Substitutions in an antibody Fv against a HicA family toxin

The target is a type II toxin-antitoxin system HicA family toxin from Alphaproteobacteria.

Target sequence: MSRKEFDASRMRRMKRIAGRYGLTILTAEKLKVLGQPGGHALRHDETFKIVYGDVPKPFSASLDDIEAYLEKLEAGEA

Starting Fv, with heavy (H:) and light (L:) chain residues numbered sequentially along each chain: VH: QVQLVQSGGGVVQPGRSLKLSCLASGYTISDYQMNWVKQRPGRGLEWIGRISRGKGITHYNQDFKDRFTISRDKSKNTLYLQMNSLRPEDTAVYYCARFDEGLLDDWGQGTLVTVSS VL: DIQMTQSPSTLSASVGDRVTITCKASENIQTFLSWYQQKPGKAPKLLIYGATSLQTGVPSRFSGSGSGTDFTLTISSLQPDDFATYYCGQTGNPLLTFGQGTKVEVK

Modelled complex:
Amino acid sequence: MSRKEFDASRMRRMKRIAGRYGLTILTAEKLKVLGQPGGHALRHDETFKIVYGDVPKPFSASLDDIEAYLEKLEAGEA
Amino acid sequence: QVQLVQSGGGVVQPGRSLKLSCLASGYTISDYQMNWVKQRPGRGLEWIGRISRGKGITHYNQDFKDRFTISRDKSKNTLYLQMNSLRPEDTAVYYCARFDEGLLDDWGQGTLVTVSS
Amino acid sequence: DIQMTQSPSTLSASVGDRVTITCKASENIQTFLSWYQQKPGKAPKLLIYGATSLQTGVPSRFSGSGSGTDFTLTISSLQPDDFATYYCGQTGNPLLTFGQGTKVEVK
Repeated sequence: MSRKEFDASRMRRMKRIAGRYGLTILTAEKLKVLGQPGGHALRHDETFKIVYGDVPKPFSASLDDIEAYLEKLEAGEA
Repeated sequence: QVQLVQSGGGVVQPGRSLKLSCLASGYTISDYQMNWVKQRPGRGLEWIGRISRGKGITHYNQDFKDRFTISRDKSKNTLYLQMNSLRPEDTAVYYCARFDEGLLDDWGQGTLVTVSS
Repeated sequence: DIQMTQSPSTLSASVGDRVTITCKASENIQTFLSWYQQKPGKAPKLLIYGATSLQTGVPSRFSGSGSGTDFTLTISSLQPDDFATYYCGQTGNPLLTFGQGTKVEVK
């Protein structure tokens, strides 16, 4: 499995988890917005407000940070 | 290969109802937010509304919220637009479109609805 | 609602011309702007997303620029396949809106 295939598979899995909680993963570089290189944010599907990754700066979450946030949501299902 | 195949259009009289269908292939429709877009002949694009992934919460353009309802059937992988109390100005091509990461990246072929007496 | 205003409404051009189409949003939408191409009888086709990123399979003669409220689609050297209607559309607000369209036609 190439690095590209591994990263694509990871992203697909993370998008599915985010979708369960009504969230979309946004990538600063893909959207050409101000942020850290390779930075991300989570956006609420209904309000389009940023839920995570905009502190201290827009799109400041790494993909690892997003994954940890989503894992915390799964673990805290109550 | 991802694809949206639309059906259910036709000619109807004012005041009648019509239900449009949009069948998805190559992906699970409930994993994406799905949209309907209207285009009157010779006119631009007008967003009708959307159904969110997961819980299926709907959001509408105010101009359509009273008469149009978006739904989906996960078991048939199909998106629907129920149009009620049709008027001549509803004559248009209707597109379904997938919303992925803020992008309308996959569009159905369009369905013509003609409302005339 | 965020209003999207395109200019011009119609543009006459010849093969080889540099074509520029502008789109202005009534509010800051950052880079949540896409450009679509539509030919008669066909669905819109996504060309550019995130204001500047080319969709897969789109020729490099297409480019987008801008952020905030002012956006531009440029075709560096118009080809016969590029005669079509172009729309901008914003996805920075839950109420999606489109420009009125720009028809690029043969001079």

All structures and outcomes here are predictions from a model, and none has been tested by experiment.

Trial 1. H:G54Y/L:T31I is predicted to strengthen binding to the target. In CDR-H2, H:Gly54 only grazes Gly19 on a target helix, whereas tyrosine supplies a ring to lie against it. In CDR-L1, H-bonding from L:Thr31 to the backbone of target Leu31 is lost, along with packing on target Lys32 and Val33, and isoleucine meets target Phe59 instead. L:Phe32 also loses contact with target Leu31. The new nonpolar packing may outweigh these losses, though neither substitution can be credited alone. This variant becomes the running best.

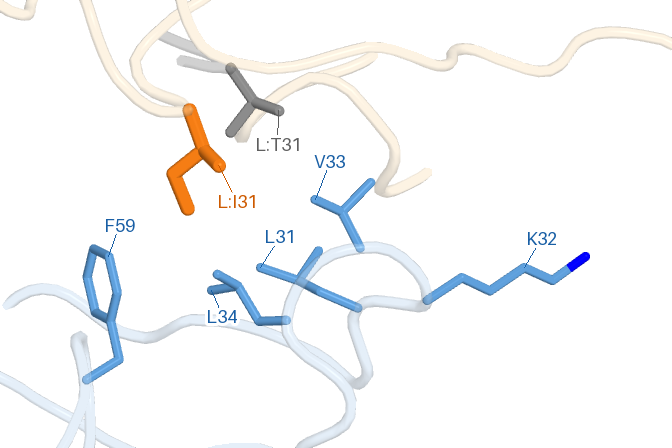
L:T31I near target Leu31, Lys32, Val33 and Phe59, with the old side chain in gray, the new one in orange and target residues in blue. These views use one predicted model apiece and draw its polar contacts as dashes; a bond that most other predictions lack is treated as absent in the text.

Trial 2. Per the model, H:Y54P probably enhances recognition of the target. Proline gives up the tyrosine's packing on target Gly19 and only brushes target Gly19, Arg20 and Gly22, so its own contacts do not explain the gain. Nearby, however, H:Ser52 forms a new hydrogen bond to target Glu46. Proline restricts the backbone and may settle CDR-H2 into a shape that allows this bond. The substitution joins the running best.

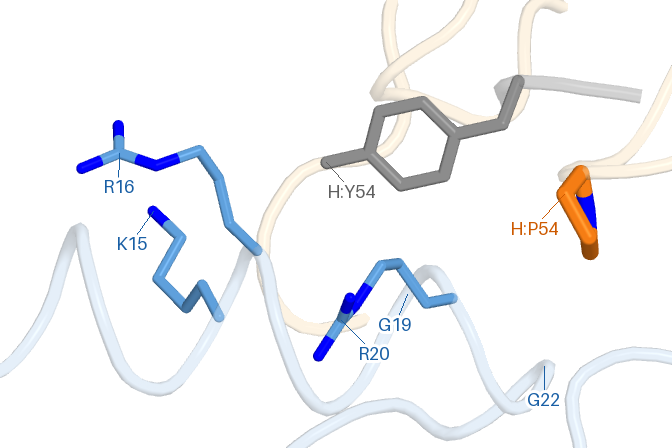
H:Y54P beside target Gly19, Arg20 and Gly22.

Trial 3. According to the structural model, L:P94S decreases binding to the target. L:Pro94 in CDR-L3 rests against Thr47 and Phe48 in a target loop. Serine keeps only the Phe48 contact, and new packing by L:Leu96 on that same ring does not make up the difference. A small polar side chain probably covers this patch less well than the rigid, nonpolar proline. The running best keeps L:Pro94.

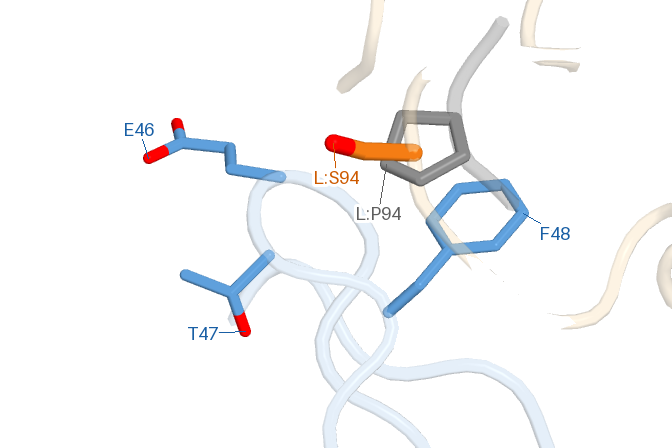
L:P94S next to target Glu46, Thr47 and Phe48.

Trial 4. H:R53K/H:P54A/H:D100N/L:T91G is predicted to weaken binding greatly. In CDR-H2, H:Lys53 preserves the arginine's hydrogen bonds to target Thr24 and the Leu23 backbone, and its salt bridge with target Asp45, but no longer packs on target Gly19. Alanine at H:54 remains peripheral, and the bond from H:Ser52 to target Glu46 disappears. In CDR-H3, neutral H:Asn100 loses the aspartate's salt bridge with target Lys15. L:Gly91 still bonds to target Arg43, since that interaction uses the binder's backbone. The losses may add up, but their shares cannot be separated, and none of these substitutions is kept.

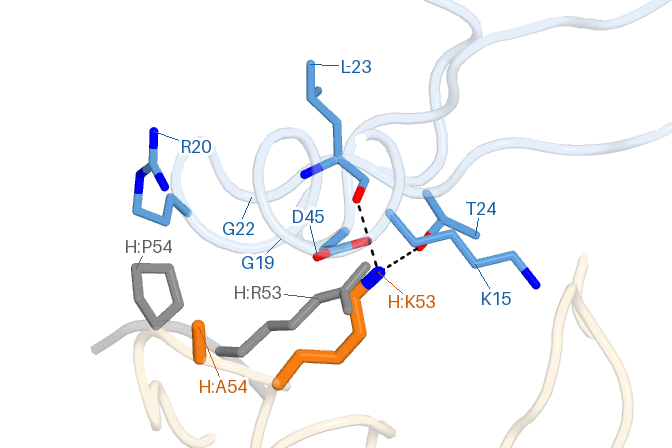
H:R53K/H:P54A with target Gly19, Arg20, Leu23, Thr24 and Asp45.

Trial 5. Per the model, H:R53L/H:I57N/H:E101W/L:N93W probably impairs recognition severely. The variant cannot be placed reliably on the target, so only the old contacts offer clues. Leucine cannot reproduce the side-chain hydrogen bonds or salt bridge of H:Arg53, and tryptophan lacks the charge that pairs H:Glu101 with target Lys15. H:Ile57, which leans on target Glu46, turns polar, while L:Asn93, at the edge of target Phe48, becomes much bulkier. Removing charged partners from both heavy-chain loops is a plausible cause. The running best stands.

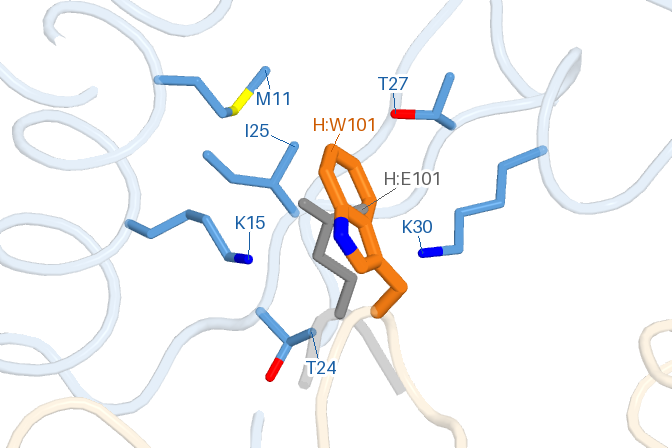
H:E101W near target Lys15, Thr24, Ile25 and Lys30.

Trial 6. According to the structural model, L:N93S leaves binding essentially unaffected. Asparagine and serine at this CDR-L3 position both make only glancing contact with target Phe48, and added packing by L:Leu96 on that ring brings no clear benefit. One small polar residue seems to serve as well as another at this margin of the interface. L:Asn93 stays.

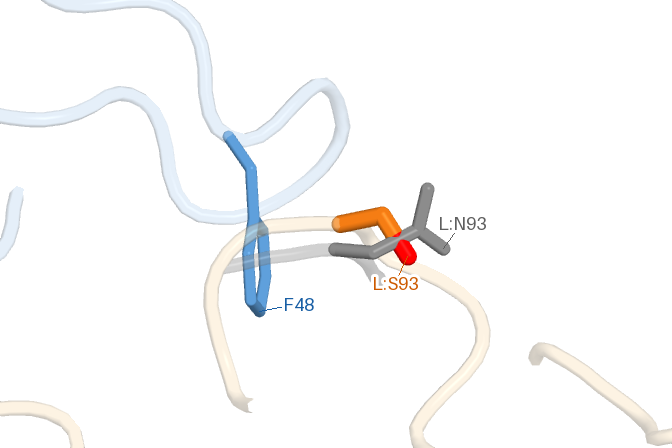
L:N93S beside target Phe48.

Trial 7. H:R53Y/H:F99W/L:I31R/L:P94G is expected to weaken binding sharply, and the model finds no dependable arrangement for the complex. Tyrosine cannot replace the charge that H:Arg53 presents to target Asp45. H:Phe99 and L:Pro94 both pack against target Phe48, and one grows while the other loses its side chain. Arginine at L:31 puts a charge where isoleucine touches the nonpolar target residues Leu31 and Phe59. Any of these could contribute, and the set is discarded.

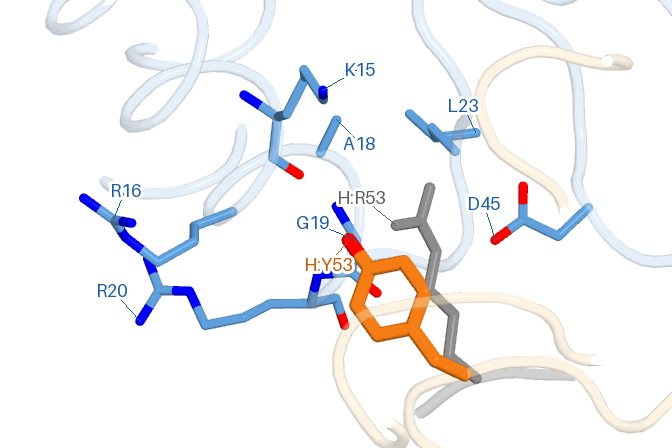
H:R53Y, with the variant laid onto the earlier design's pose, near target Gly19, Leu23 and Asp45.

Trial 8. Per the model, H:E101P/L:N93G probably impairs recognition by a wide margin. H:Glu101 packs against target Lys15 and pairs with its charge, whereas proline does neither and only skims Thr24 and Leu26 on a target strand. L:Gly93 stays as marginal to target Phe48 as the asparagine was. Because serine is tolerated at L:93, suspicion falls mainly on the lost glutamate or a constrained CDR-H3 backbone, although glycine could have an effect of its own. Neither substitution is carried forward.

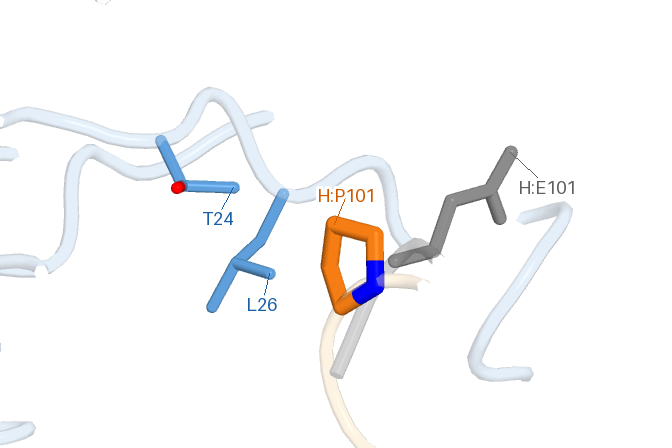
H:E101P, with the old binder laid onto the new pose, near target Thr24 and Leu26.

Trial 9. According to the structural model, H:R50W/H:I57L/L:T52N/L:P94G greatly decreases binding. With no trustworthy placement of the variant, its new contacts are unknown. In the running best, H:Arg50 packs on target Phe48, H:Ile57 on target Glu46, and L:Pro94 on target Thr47 and Phe48, while L:Thr52 in CDR-L2 hardly reaches target Leu31. Most of these substitutions therefore reshape the surface holding a single target loop, which may be more than it can accommodate. The running best is unchanged.

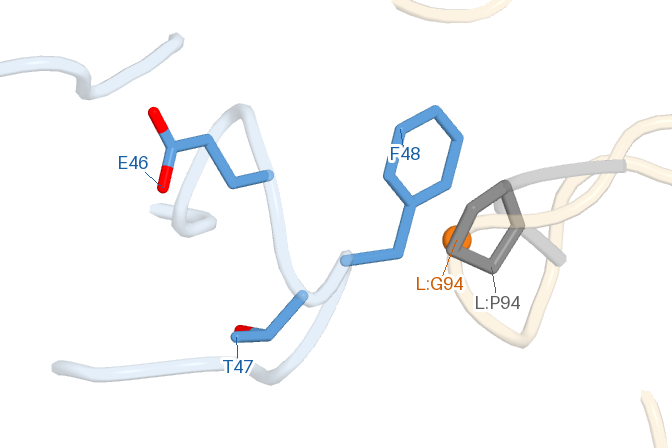
L:P94G facing target Glu46, Thr47 and Phe48.

Trial 10. H:P54R/H:E101L/L:T52I/L:N93P is predicted to weaken binding substantially, again without a reliable model of the complex. Leucine removes the charge that H:Glu101 offers target Lys15, and arginine at H:54 could bring a like charge close to target Arg20. L:Thr52 and L:Asn93 have little target contact to lose, though proline might distort CDR-L3. Each variant lacking H:Glu101 has fared badly, but always with other substitutions present. This set is also dropped.

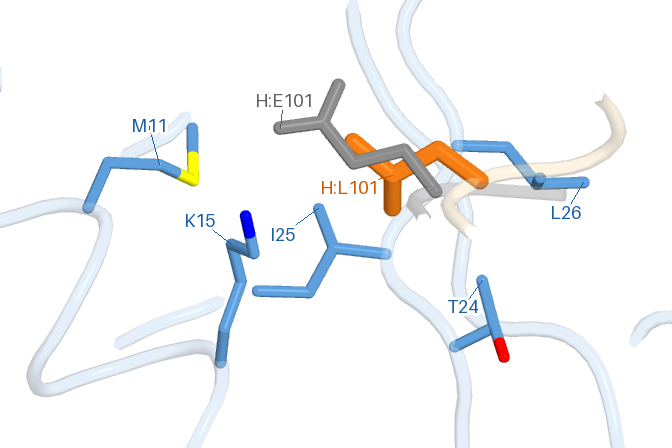
H:E101L, with the variant laid onto the earlier design's pose, near target Lys15, Thr24 and Leu26.

Trial 11. Per the model, H:L103I probably leaves recognition of the target intact. Neither leucine nor its isomer holds a lasting target contact at this CDR-H3 position. The salt bridge from H:Asp100 to target Lys15 disappears without evident cost, which suggests that this pairing is dispensable and unlikely to explain trial 4 by itself. The running best retains H:Leu103.

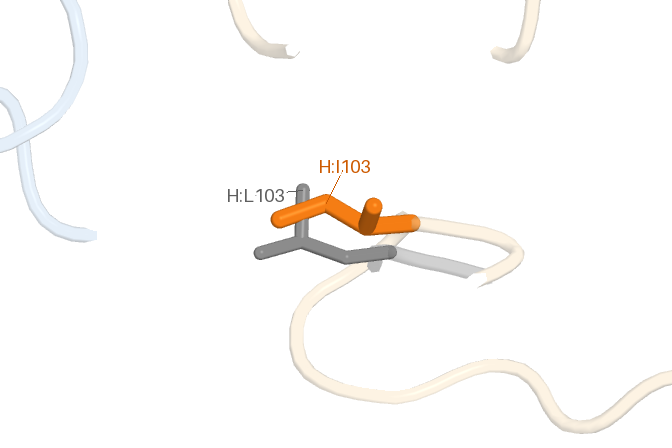
H:L103I, with no target residue close enough to be drawn.

Trial 12. According to the structural model, L:S53T leaves binding about the same. In the running best, L:Ser53 in CDR-L2 has no persistent contact with the target. Threonine adds a methyl group and packs on target Glu29, but a small contact with a charged, flexible side chain is probably worth little. The substitution is not adopted.

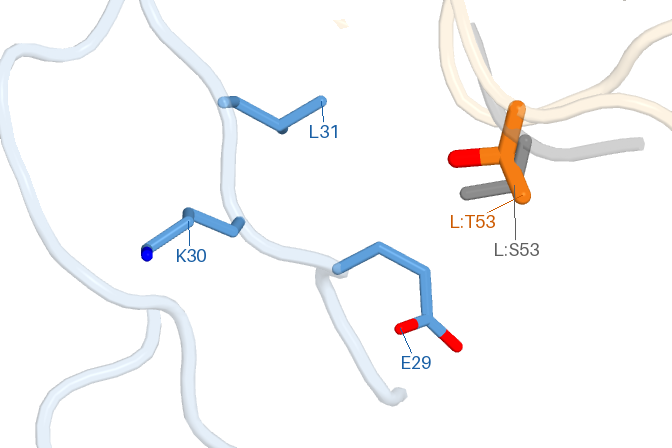
L:S53T near target Glu29, Lys30 and Leu31.

Trial 13. H:P54Y/H:K55R/H:F99L/H:L103I is predicted to strengthen binding. Where proline only brushed the target helix, H:Tyr54 lies across its Arg16, Gly19 and Arg20. H:Arg55 packs on target Gly22 and forms a salt bridge with target Glu46, whereas the lysine had no stable partner. H:Leu99 maintains the phenylalanine's contact with target Phe48, and H:Ile103 now reaches target Leu31. Around them, H:Asp100 pairs with target Lys30, and H:Arg53 trades its contacts with target Gly19 and Thr24 for a hydrogen bond to the target Lys15 backbone. The bond from H:Ser52 to target Glu46 is lost. Since proline outperformed tyrosine in trial 2 and H:L103I alone was neutral, the gain seems to depend on the other substitutions or on the combination. All four enter the running best.

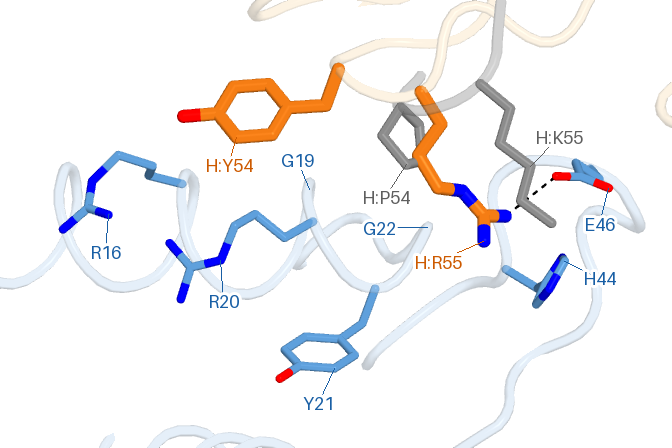
H:P54Y/H:K55R with target Arg16, Gly19, Arg20, Gly22 and Glu46.

Trial 14. Per the model, H:G102L probably impairs recognition severely. H:Gly102 in CDR-H3 just grazes Arg43 on a target strand, and leucine packs on both that residue and target Leu26. However, H:Leu99 loses target Phe48 and L:Phe32 loses target Arg43. The added bulk appears to displace established packing, or the loop may need a backbone shape that glycine adopts more easily. As a lone substitution, this ties the large loss directly to the position, and glycine stays.

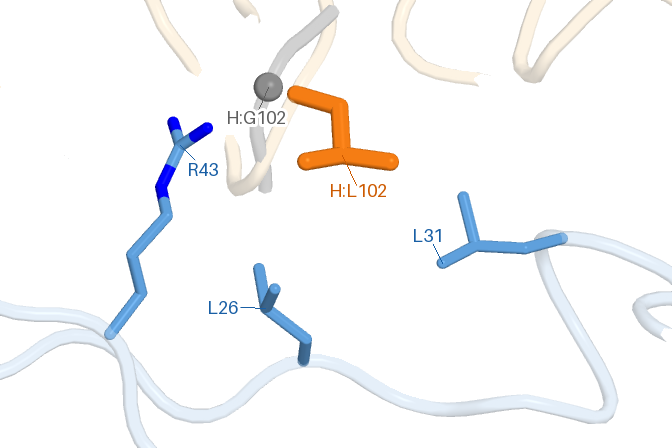
H:G102L beside target Leu26, Leu31 and Arg43.

Trial 15. According to the structural model, H:Y54D/H:L99N decreases binding. Aspartate might seem a good match for target Arg16 and Arg20, but it forms no salt bridge and keeps only the tyrosine's contact with target Gly19. Polar H:Asn99 lets go of target Phe48, although L:Leu96 now touches that ring, and H:Gln33 in CDR-H1 stops packing on target Asp45. Reduced packing at either substituted position could account for the decline. Neither substitution is kept.

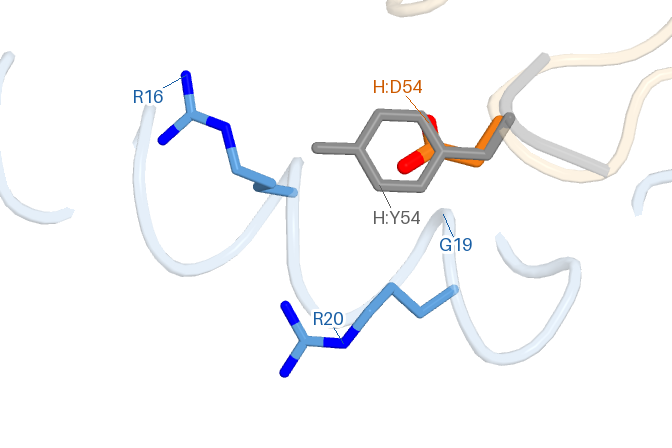
H:Y54D against target Arg16, Gly19 and Arg20.

The best design overall comes from trial 13 and differs from the start by H:G54Y/H:K55R/H:F99L/H:L103I/L:T31I. It is predicted to bind far better than the starting Fv, with moderate confidence in the modelled interface.

Final sequence: VH: QVQLVQSGGGVVQPGRSLKLSCLASGYTISDYQMNWVKQRPGRGLEWIGRISRYRGITHYNQDFKDRFTISRDKSKNTLYLQMNSLRPEDTAVYYCARLDEGILDDWGQGTLVTVSS VL: DIQMTQSPSTLSASVGDRVTITCKASENIQIFLSWYQQKPGKAPKLLIYGATSLQTGVPSRFSGSGSGTDFTLTISSLQPDDFATYYCGQTGNPLLTFGQGTKVEVK

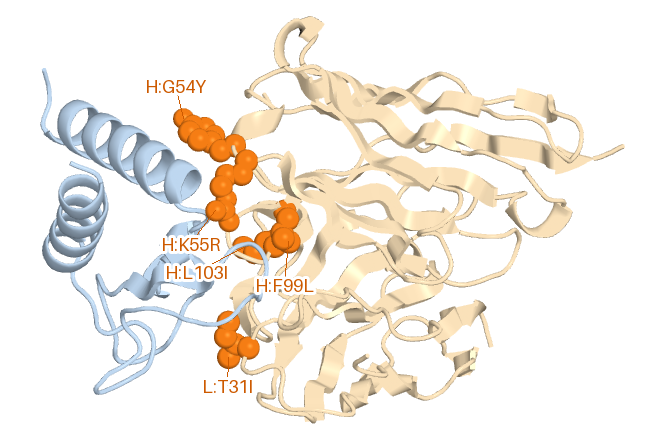
The whole final complex, with the target in pale blue, the binder in pale orange and the side chains that differ from the start as orange spheres.

The predictions favor a binder that packs closely around the target loop from Asp45 to Phe48. That means proline at L:94 and a hydrophobic residue at H:99, supported by H:Gln33, H:Arg50 and H:Ile57, with arginine at H:55 to meet target Glu46. Along the target helix, they favor H:Arg53 for hydrogen bonds to the backbone of target Lys15 and Leu23, and tyrosine or proline at H:54 depending on its neighbors. In CDR-H3, they favor glycine at H:102 and glutamate at H:101, which in the final model packs on target Ile25 and Leu26 and hydrogen bonds to target Thr27. The light chain adds L:Phe32 against target Leu26 and Arg43, while L:Ile31 and H:Ile103 give target Leu31 nonpolar partners.

The clearest things to avoid are bulk at H:102 and serine in place of L:Pro94, each tested alone. Replacing H:Arg53 or H:Glu101, or making H:99 polar, is also disfavored, though that evidence comes only from combined substitutions. Conservative changes at L:53 and L:93 are predicted to make little difference.